# Shaping a helical minibinder against a Caulobacter iron chaperone

The starting design is an 88-residue minibinder of three helices, with a glutamine-rich beginning and many charged side chains. It has no well-defined position on its target, an iron chaperone from an unclassified Caulobacter, of which the sequence shown may be one domain.

Target: MVQSTAASVDDFLREVDLERRPALDRLRSLCRETFGADSELMAFGMPAYGDPKAPWIAFNSQKQHIALYAGQGAIERFGDRLGAASCGKGCIRWRRPDRMDFDVIADILADVKARKASGCA

Starting design: QQQQQQQQQLQQQKQKAKQRFELKLWYYADEIENENEDMSEEKKEKLKNMLEEIREEFFREVKKTKNGEELKKIMEKFMNLLENVINQ

A model of the two together, with the target as the first chain:
Amino acid sequence: MVQSTAASVDDFLREVDLERRPALDRLRSLCRETFGADSELMAFGMPAYGDPKAPWIAFNSQKQHIALYAGQGAIERFGDRLGAASCGKGCIRWRRPDRMDFDVIADILADVKARKASGCA
Amino acid sequence: QQQQQQQQQLQQQKQKAKQRFELKLWYYADEIENENEDMSEEKKEKLKNMLEEIREEFFREVKKTKNGEELKKIMEKFMNLLENVINQ
Repeated sequence: MVQSTAASVDDFLREVDLERRPALDRLRSLCRETFGADSELMAFGMPAYGDPKAPWIAFNSQKQHIALYAGQGAIERFGDRLGAASCGKGCIRWRRPDRMDFDVIADILADVKARKASGCA
Repeated sequence: QQQQQQQQQLQQQKQKAKQRFELKLWYYADEIENENEDMSEEKKEKLKNMLEEIREEFFREVKKTKNGEELKKIMEKFMNLLENVINQ
């Protein structure tokens, strides 16, 4: 249900709850650092990164949690290091922004970039 | 050679479309599961089954597309179907 009509990630971040904004700002910084600022766009109502024509990564502020859509492979490879998060088959969910482990998130983003850049899914 | 390059380009486009659609299915499945406290488990399961049916239909439609323009239209159509599921 949560989809933003914002035209930029800057505008998106102005719309999110203040409680979550510092964590989302930091997540944005990691995504920009990993995939390049030029890859940043709004796609499907959320910040997205990687290939502009087929984004590899997206994140959003959902009603109950912060969501990172990193794909099933990343969750399989990093699930043991994501103790504070709830994970689906491609979505990582944090109900508590202060419990996000940004070292693990950085490793996940680097892993996604490495696999997508090589053409592996 | 020209046919081989066109086939290769279209296959790459279809592969990207499938990957992109899978990501959205996860986003929408999470929405159904985590944003519907008042919804019965039976209704949540029905909506998740609808997502799976939409996924299968999307793959069949992607297989039928002959160029990037048709593929884009199919993606847009199925993205709208996913929205309808979560707005029910």

All structures and effects on binding described here are computed, not measured. Edited residues always belong to the binder, and each set of edits is made on the best design so far.

## Design 1: E35->K

This edit reverses a charge in the loop after the first helix, where E35 has no assignable partner. Once it is made, the predicted interaction with the target stays about as it was. The binder still has no settled position, and the edit is not kept.

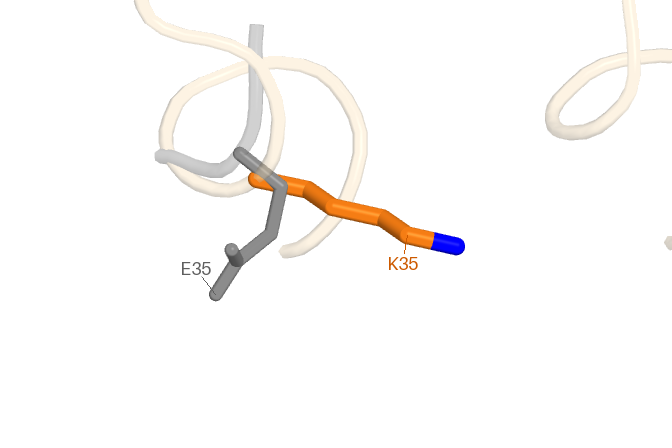
E35->K, with the old binder laid onto the new pose, the old side chain gray and the new one orange; target residues, blue in close-ups, are too distant to be drawn here. Dashes in these pictures mark polar contacts in a single prediction; the text goes by what most predictions agree on, which may be fewer bonds.

## Design 2: Y28->W

Y28, in the first helix and also without a known partner, takes a larger aromatic ring. The variant brings no predicted gain or loss and is set aside. Its placement remains uncertain.

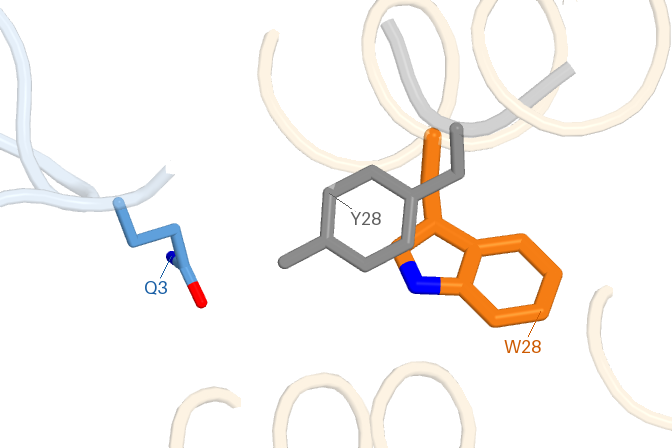
Y28->W, shown with target Q3.

## Design 3: Q19->R, K24->Q, D30->K and I86->V

Three edits make the first helix more positive overall, and a fourth trims a side chain in the third helix. Against the target, this form is predicted to perform worse than the starting design. Neither docks reliably, so contacts cannot explain the loss.

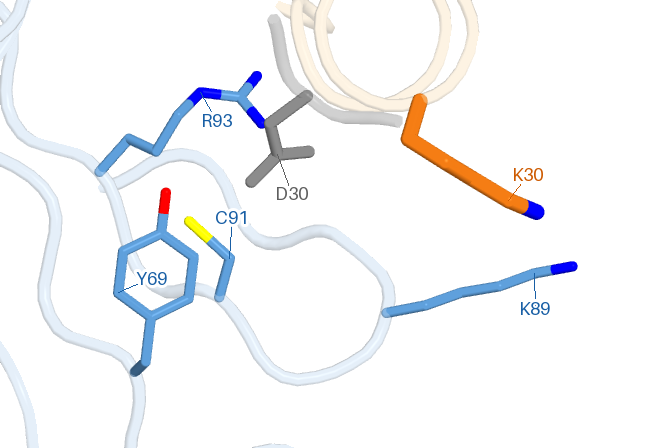
D30->K, shown with target Y69, K89, C91 and R93.

## Design 4: L23->S and K24->R

In the first helix, a leucine becomes small and polar while its neighbour stays positive. If these edits are made, binding is expected to be poorer. Losing hydrophobic surface or helix stability may be the cost, but there is no dependable pose to confirm it.

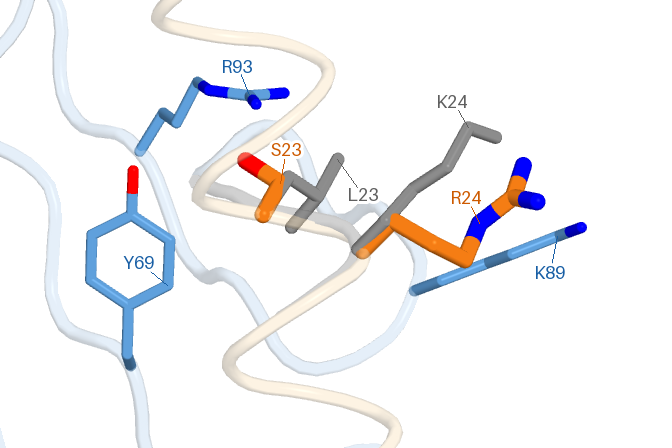
L23->S and K24->R, with the old binder laid onto the new pose beside target Y69, K89 and R93.

## Design 5: R20->Q, Y27->L, D30->E and N87->P

The first helix loses a positive charge and a ring and has one acid lengthened, while proline enters near the chain's end. For this variant, the modelled interface binds worse. Its placement is again unresolved, leaving the cause open.

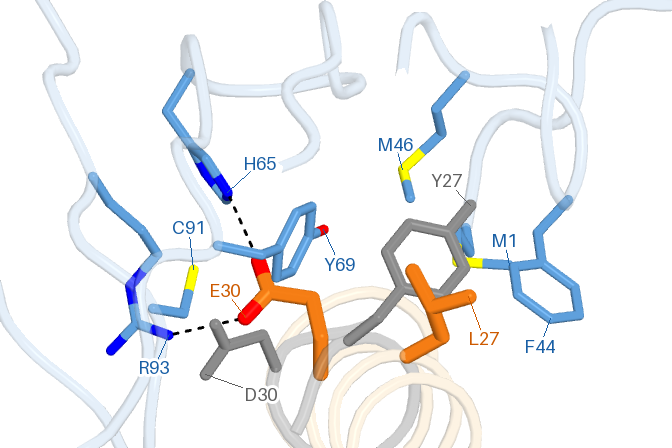
D30->E and Y27->L, with target residues including M46, H65, Y69 and R93.

## Design 6: K16->R

K16, with no established contact, becomes arginine and keeps its charge. Versus the starting design, the variant is predicted to be about as good a binder. R16 forms a salt bridge with target D51 and rests against target K53 and A54. These plausible contacts bring no clear advantage, and lysine stays.

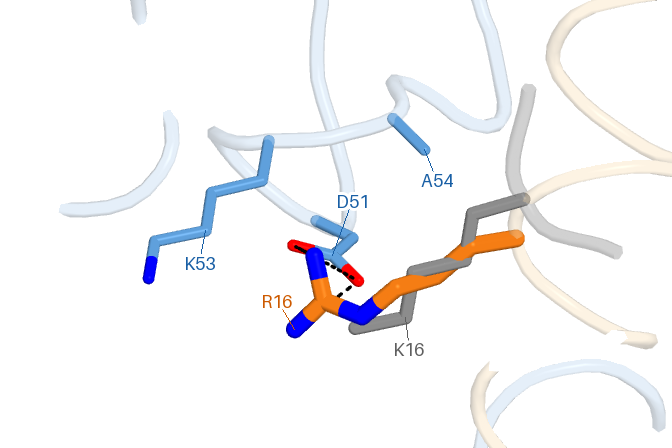
K16->R, shown with target D51, K53 and A54.

## Design 7: K24->Y

K24, a flexible, charged residue of the first helix with no defined partner, becomes aromatic. Once this edit is made, the predicted interaction is greatly strengthened, and this becomes the best design so far.

The binder now has a defined pose, with Y24 lying against F44 in a target loop. The ring probably covers that hydrophobic side chain better than lysine can, helping to seat the whole helix. The earlier glutamine and arginine at this position, though made alongside other edits, fit that reading.

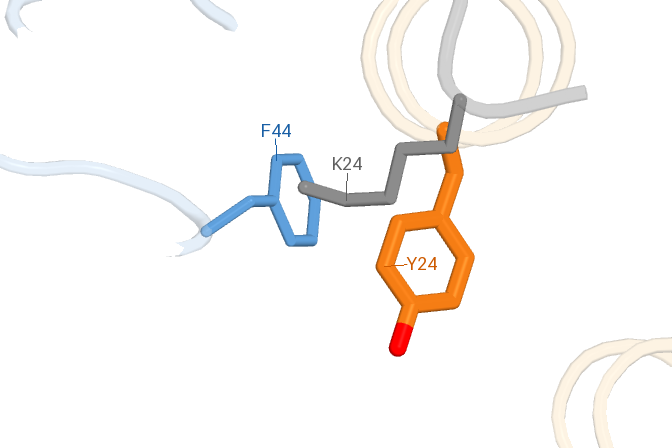
K24->Y, shown with target F44.

## Design 8: Q15->M, K16->L, D30->G and E37->Q

Before editing, Q15 grazes target A121, K16 pairs with target D51, and E37 hydrogen-bonds to target Q64. D30 hydrogen-bonds to target Q62, H65 and Y69, touches target C91 and forms a salt bridge with target R93. The variant is one to drop, with far worse predicted binding.

The defined pose is lost. Glycine is a likely culprit, since it removes the carboxylate at the centre of a polar network and destabilizes helices, but the other edits may contribute.

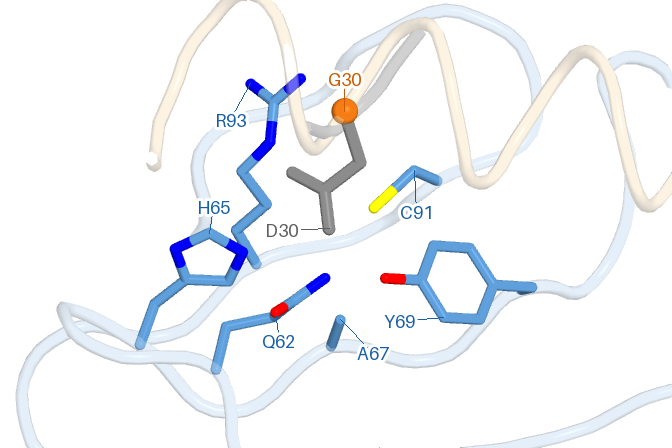
D30->G, with the variant laid onto the earlier pose among target Q62, H65, A67, Y69, C91 and R93.

## Design 9: R20->M and A29->F

R20 lies against target F44 and A54 and hydrogen-bonds to the backbone of target K53, while A29 only just reaches target K89. Against the target, the edited form is predicted to perform better than the best design so far, and both edits are carried forward.

M20 rests on target P55, F29 lies along target K89, and binder E33 gains a salt bridge with target R93. Methionine plausibly suits the nonpolar proline ring, and phenylalanine can cover lysine's hydrocarbon stem. Their contributions cannot be separated.

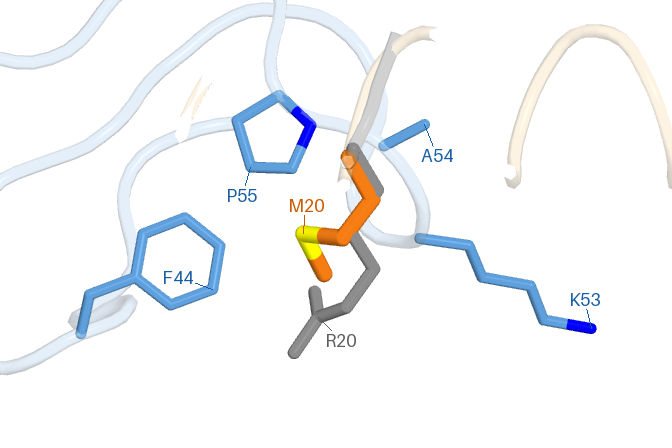
R20->M, shown with target F44, K53, A54 and P55.

## Design 10: L23->I, W26->M, Y27->K and N34->K

L23 touches target P55 and A58, and W26 spreads over target Y69, A70, G71, K89 and G90. Y27 meets target M46 and Y69, and N34 meets target H65 and R93. If these edits are made, binding is expected to be comparable, so none is kept.

I23 reaches target F44, P55, W56 and I57, M26 covers part of the tryptophan's patch, and K27 retains the tyrosine's partners. K34 brings a positive charge close to target R93. Gains and losses may cancel.

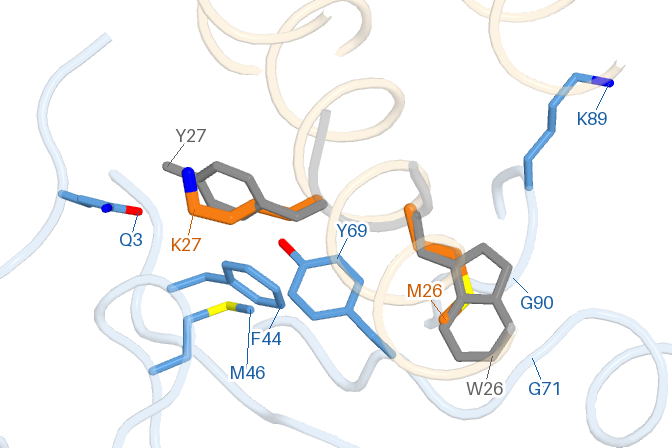
W26->M and Y27->K, with target residues including M46, Y69, G71 and G90.

## Design 11: K16->M, Y24->N, E31->Q and N34->F

K16 pairs with target D51, and Y24 covers target F44. E31 touches target M1 and hydrogen-bonds to target Q62, while N34 sits by target H65 and R93. For this variant, the modelled interface binds worse.

Q31 and F34 keep the same partners, but M16 cannot form the salt bridge, and binder L23 leaves target P55. N24 still touches target F44, although a small amide is probably a poor substitute for a ring. Any of these changes could contribute.

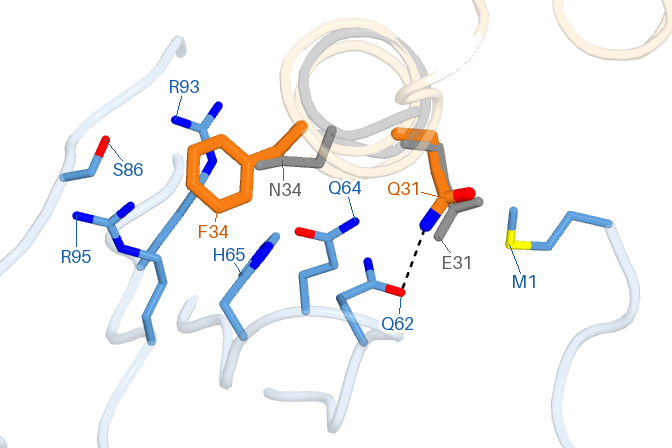
N34->F and E31->Q, with target residues including M1, Q62, H65 and R93.

## Design 12: E42->A

E42, in the second helix, makes no lasting contact with the target. Versus the best design so far, the alanine variant is predicted to bind about equally well and is not retained. A42 also lies off the interface, and a lost packing contact between binder K16 and target D51 appears to matter little.

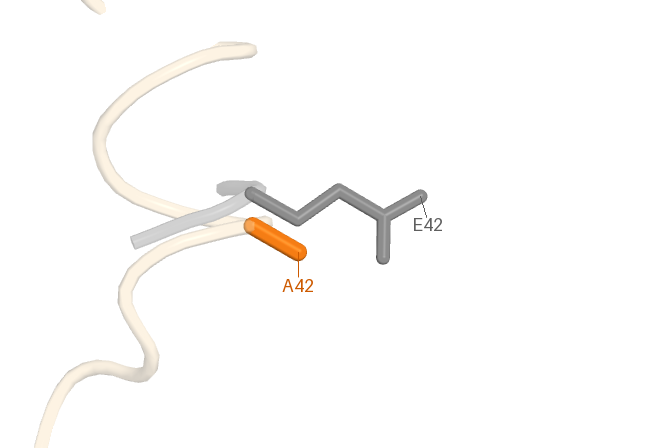
E42->A, with no target residue near enough to draw.

## Design 13: Q12->I

Q12, early in the first helix, has no consistent target partner. Once it becomes isoleucine, the predicted interaction is preserved. I12 finds no partner either, so its hydrophobic surface presumably goes unused, and glutamine stays.

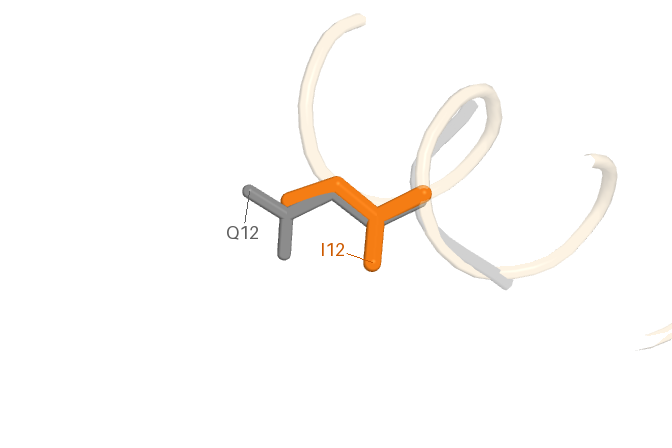
Q12->I, with no target residue within drawing range.

## Design 14: M20->R and W26->A

M20, on target P55, returns to arginine, and W26 loses the ring spanning target Y69 to G71, K89 and G90. This variant is dropped, as its predicted binding is worse.

R20 touches target A54, A26 reaches only target G90, and binder L23 replaces binder Y27 against target Y69. Uncovering the tryptophan's patch is a plausible cost, since methionine covers more of it in design 10, but the reversion may also count.

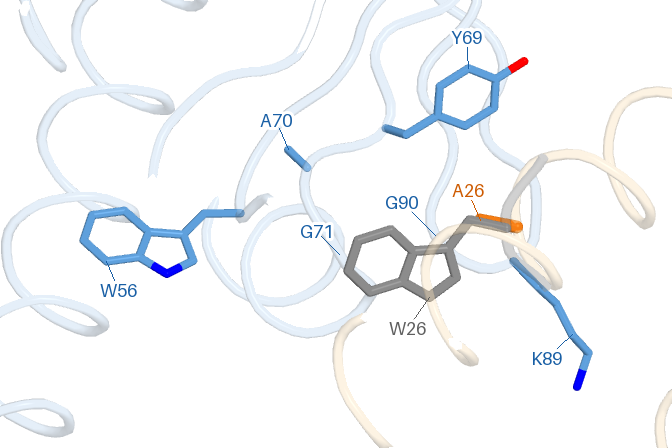
W26->A, shown with target W56, Y69, A70, G71, K89 and G90.

## Design 15: Q5->E, Y28->L, E31->V and E61->K

Of these residues, only E31 steadily engages the target, at its M1 and Q62. Against the target, the edited form is predicted to perform better than the best design so far, and all four edits are carried forward.

V31 merely brushes target Q62, the other new side chains have no regular partners, and binder M79 now meets target F44. The contacts do not clearly explain the gain, though a subtle change in how the helices sit is possible.

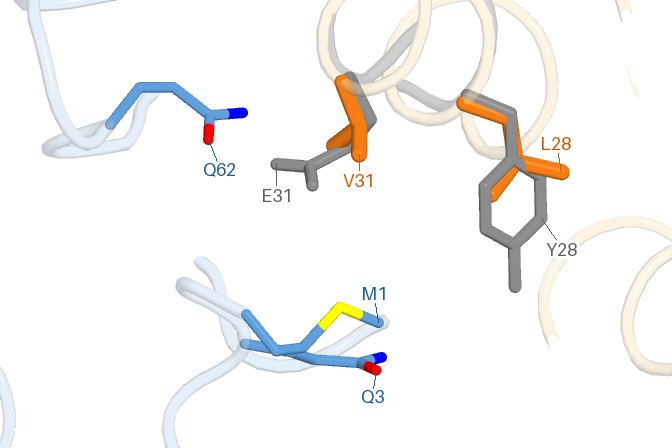
E31->V and Y28->L, shown with target M1, Q3 and Q62.

## Design 16: L23->Y, Y27->P, F29->L and D30->H

L23 nestles among target F44, P55 and A58, Y27 meets target M46 and Y69, and F29 meets target K89. D30 holds its polar network, including target R93. If these edits are made, binding is expected to be far poorer.

The binder no longer settles in one position. Proline probably distorts the binding helix, histidine cannot supply aspartate's negative charge, and tyrosine may crowd the leucine's site, though no single cause is isolated.

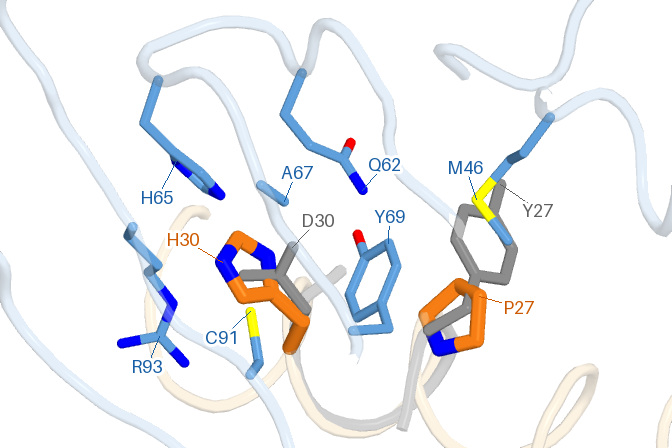
D30->H and Y27->P, with the variant laid onto the earlier pose among target residues including M46, Q62, H65, Y69 and R93.

## Design 17: Q19->R, M20->Q, Y24->H and F29->L

Q19 hydrogen-bonds to target K116 and the backbone of target P55 and W56. M20 and Y24 share target F44, M20 also touches target P55, and F29 lies on target K89. For this variant, the modelled interface binds far worse.

R19 trades the glutamine's hydrogen bonds for one to the backbone of target A54. Q20 and H24 still touch target F44, and L29 still touches target K89. The loss probably reflects both the missing bonds and more polar surroundings for the target's phenylalanine.

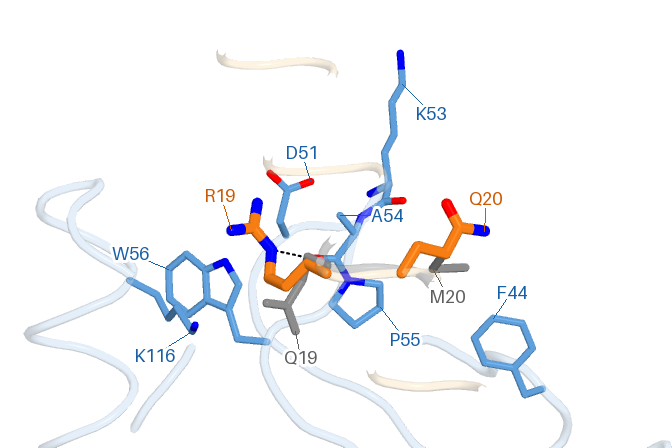
Q19->R and M20->Q, with target residues including F44, A54, P55, W56 and K116.

## The resulting design and what the target favors

The best design overall is design 15, predicted to bind far better than the start, with a confidently modelled interface. It carries Q5->E, R20->M, K24->Y, Y28->L, A29->F, E31->V and E61->K.

Final design: QQQQEQQQQLQQQKQKAKQMFELYLWYLFDVIENENEDMSEEKKEKLKNMLEEIREEFFRKVKKTKNGEELKKIMEKFMNLLENVINQ

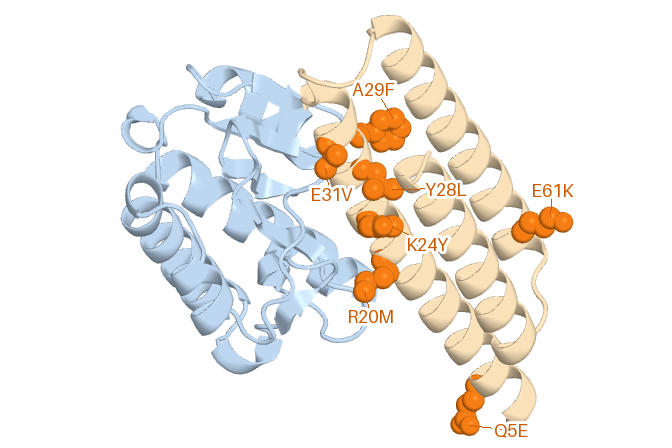
The final complex, with the target pale blue, the binder pale orange and side chains that differ from the start as orange spheres.

The predictions favor an unbroken first helix presenting a hydrophobic stretch between polar anchors. The clearest preference is tyrosine at binder position 24, against target F44. Binder M20, L23 and M79 add nonpolar surface around the same ring. Bulky side chains at binder positions 26, 27 and 29 cover the region around target M46, Y69 and K89.

At one end, binder K16 pairs with target D51 and binder Q19 bonds to the target's backbone. At the other, binder D30 engages target Q62, H65, Y69 and R93, with binder E33 sharing that arginine. The evidence for these anchors comes largely from contacts and combined edits, so it is less direct.

The predictions argue against polar replacements at binder positions 20 and 24, a tiny side chain at 26, loss of the aspartate at 30, and glycine or proline within the binding helix. Single edits away from the interface, at positions 12 and 42, bring no predicted benefit.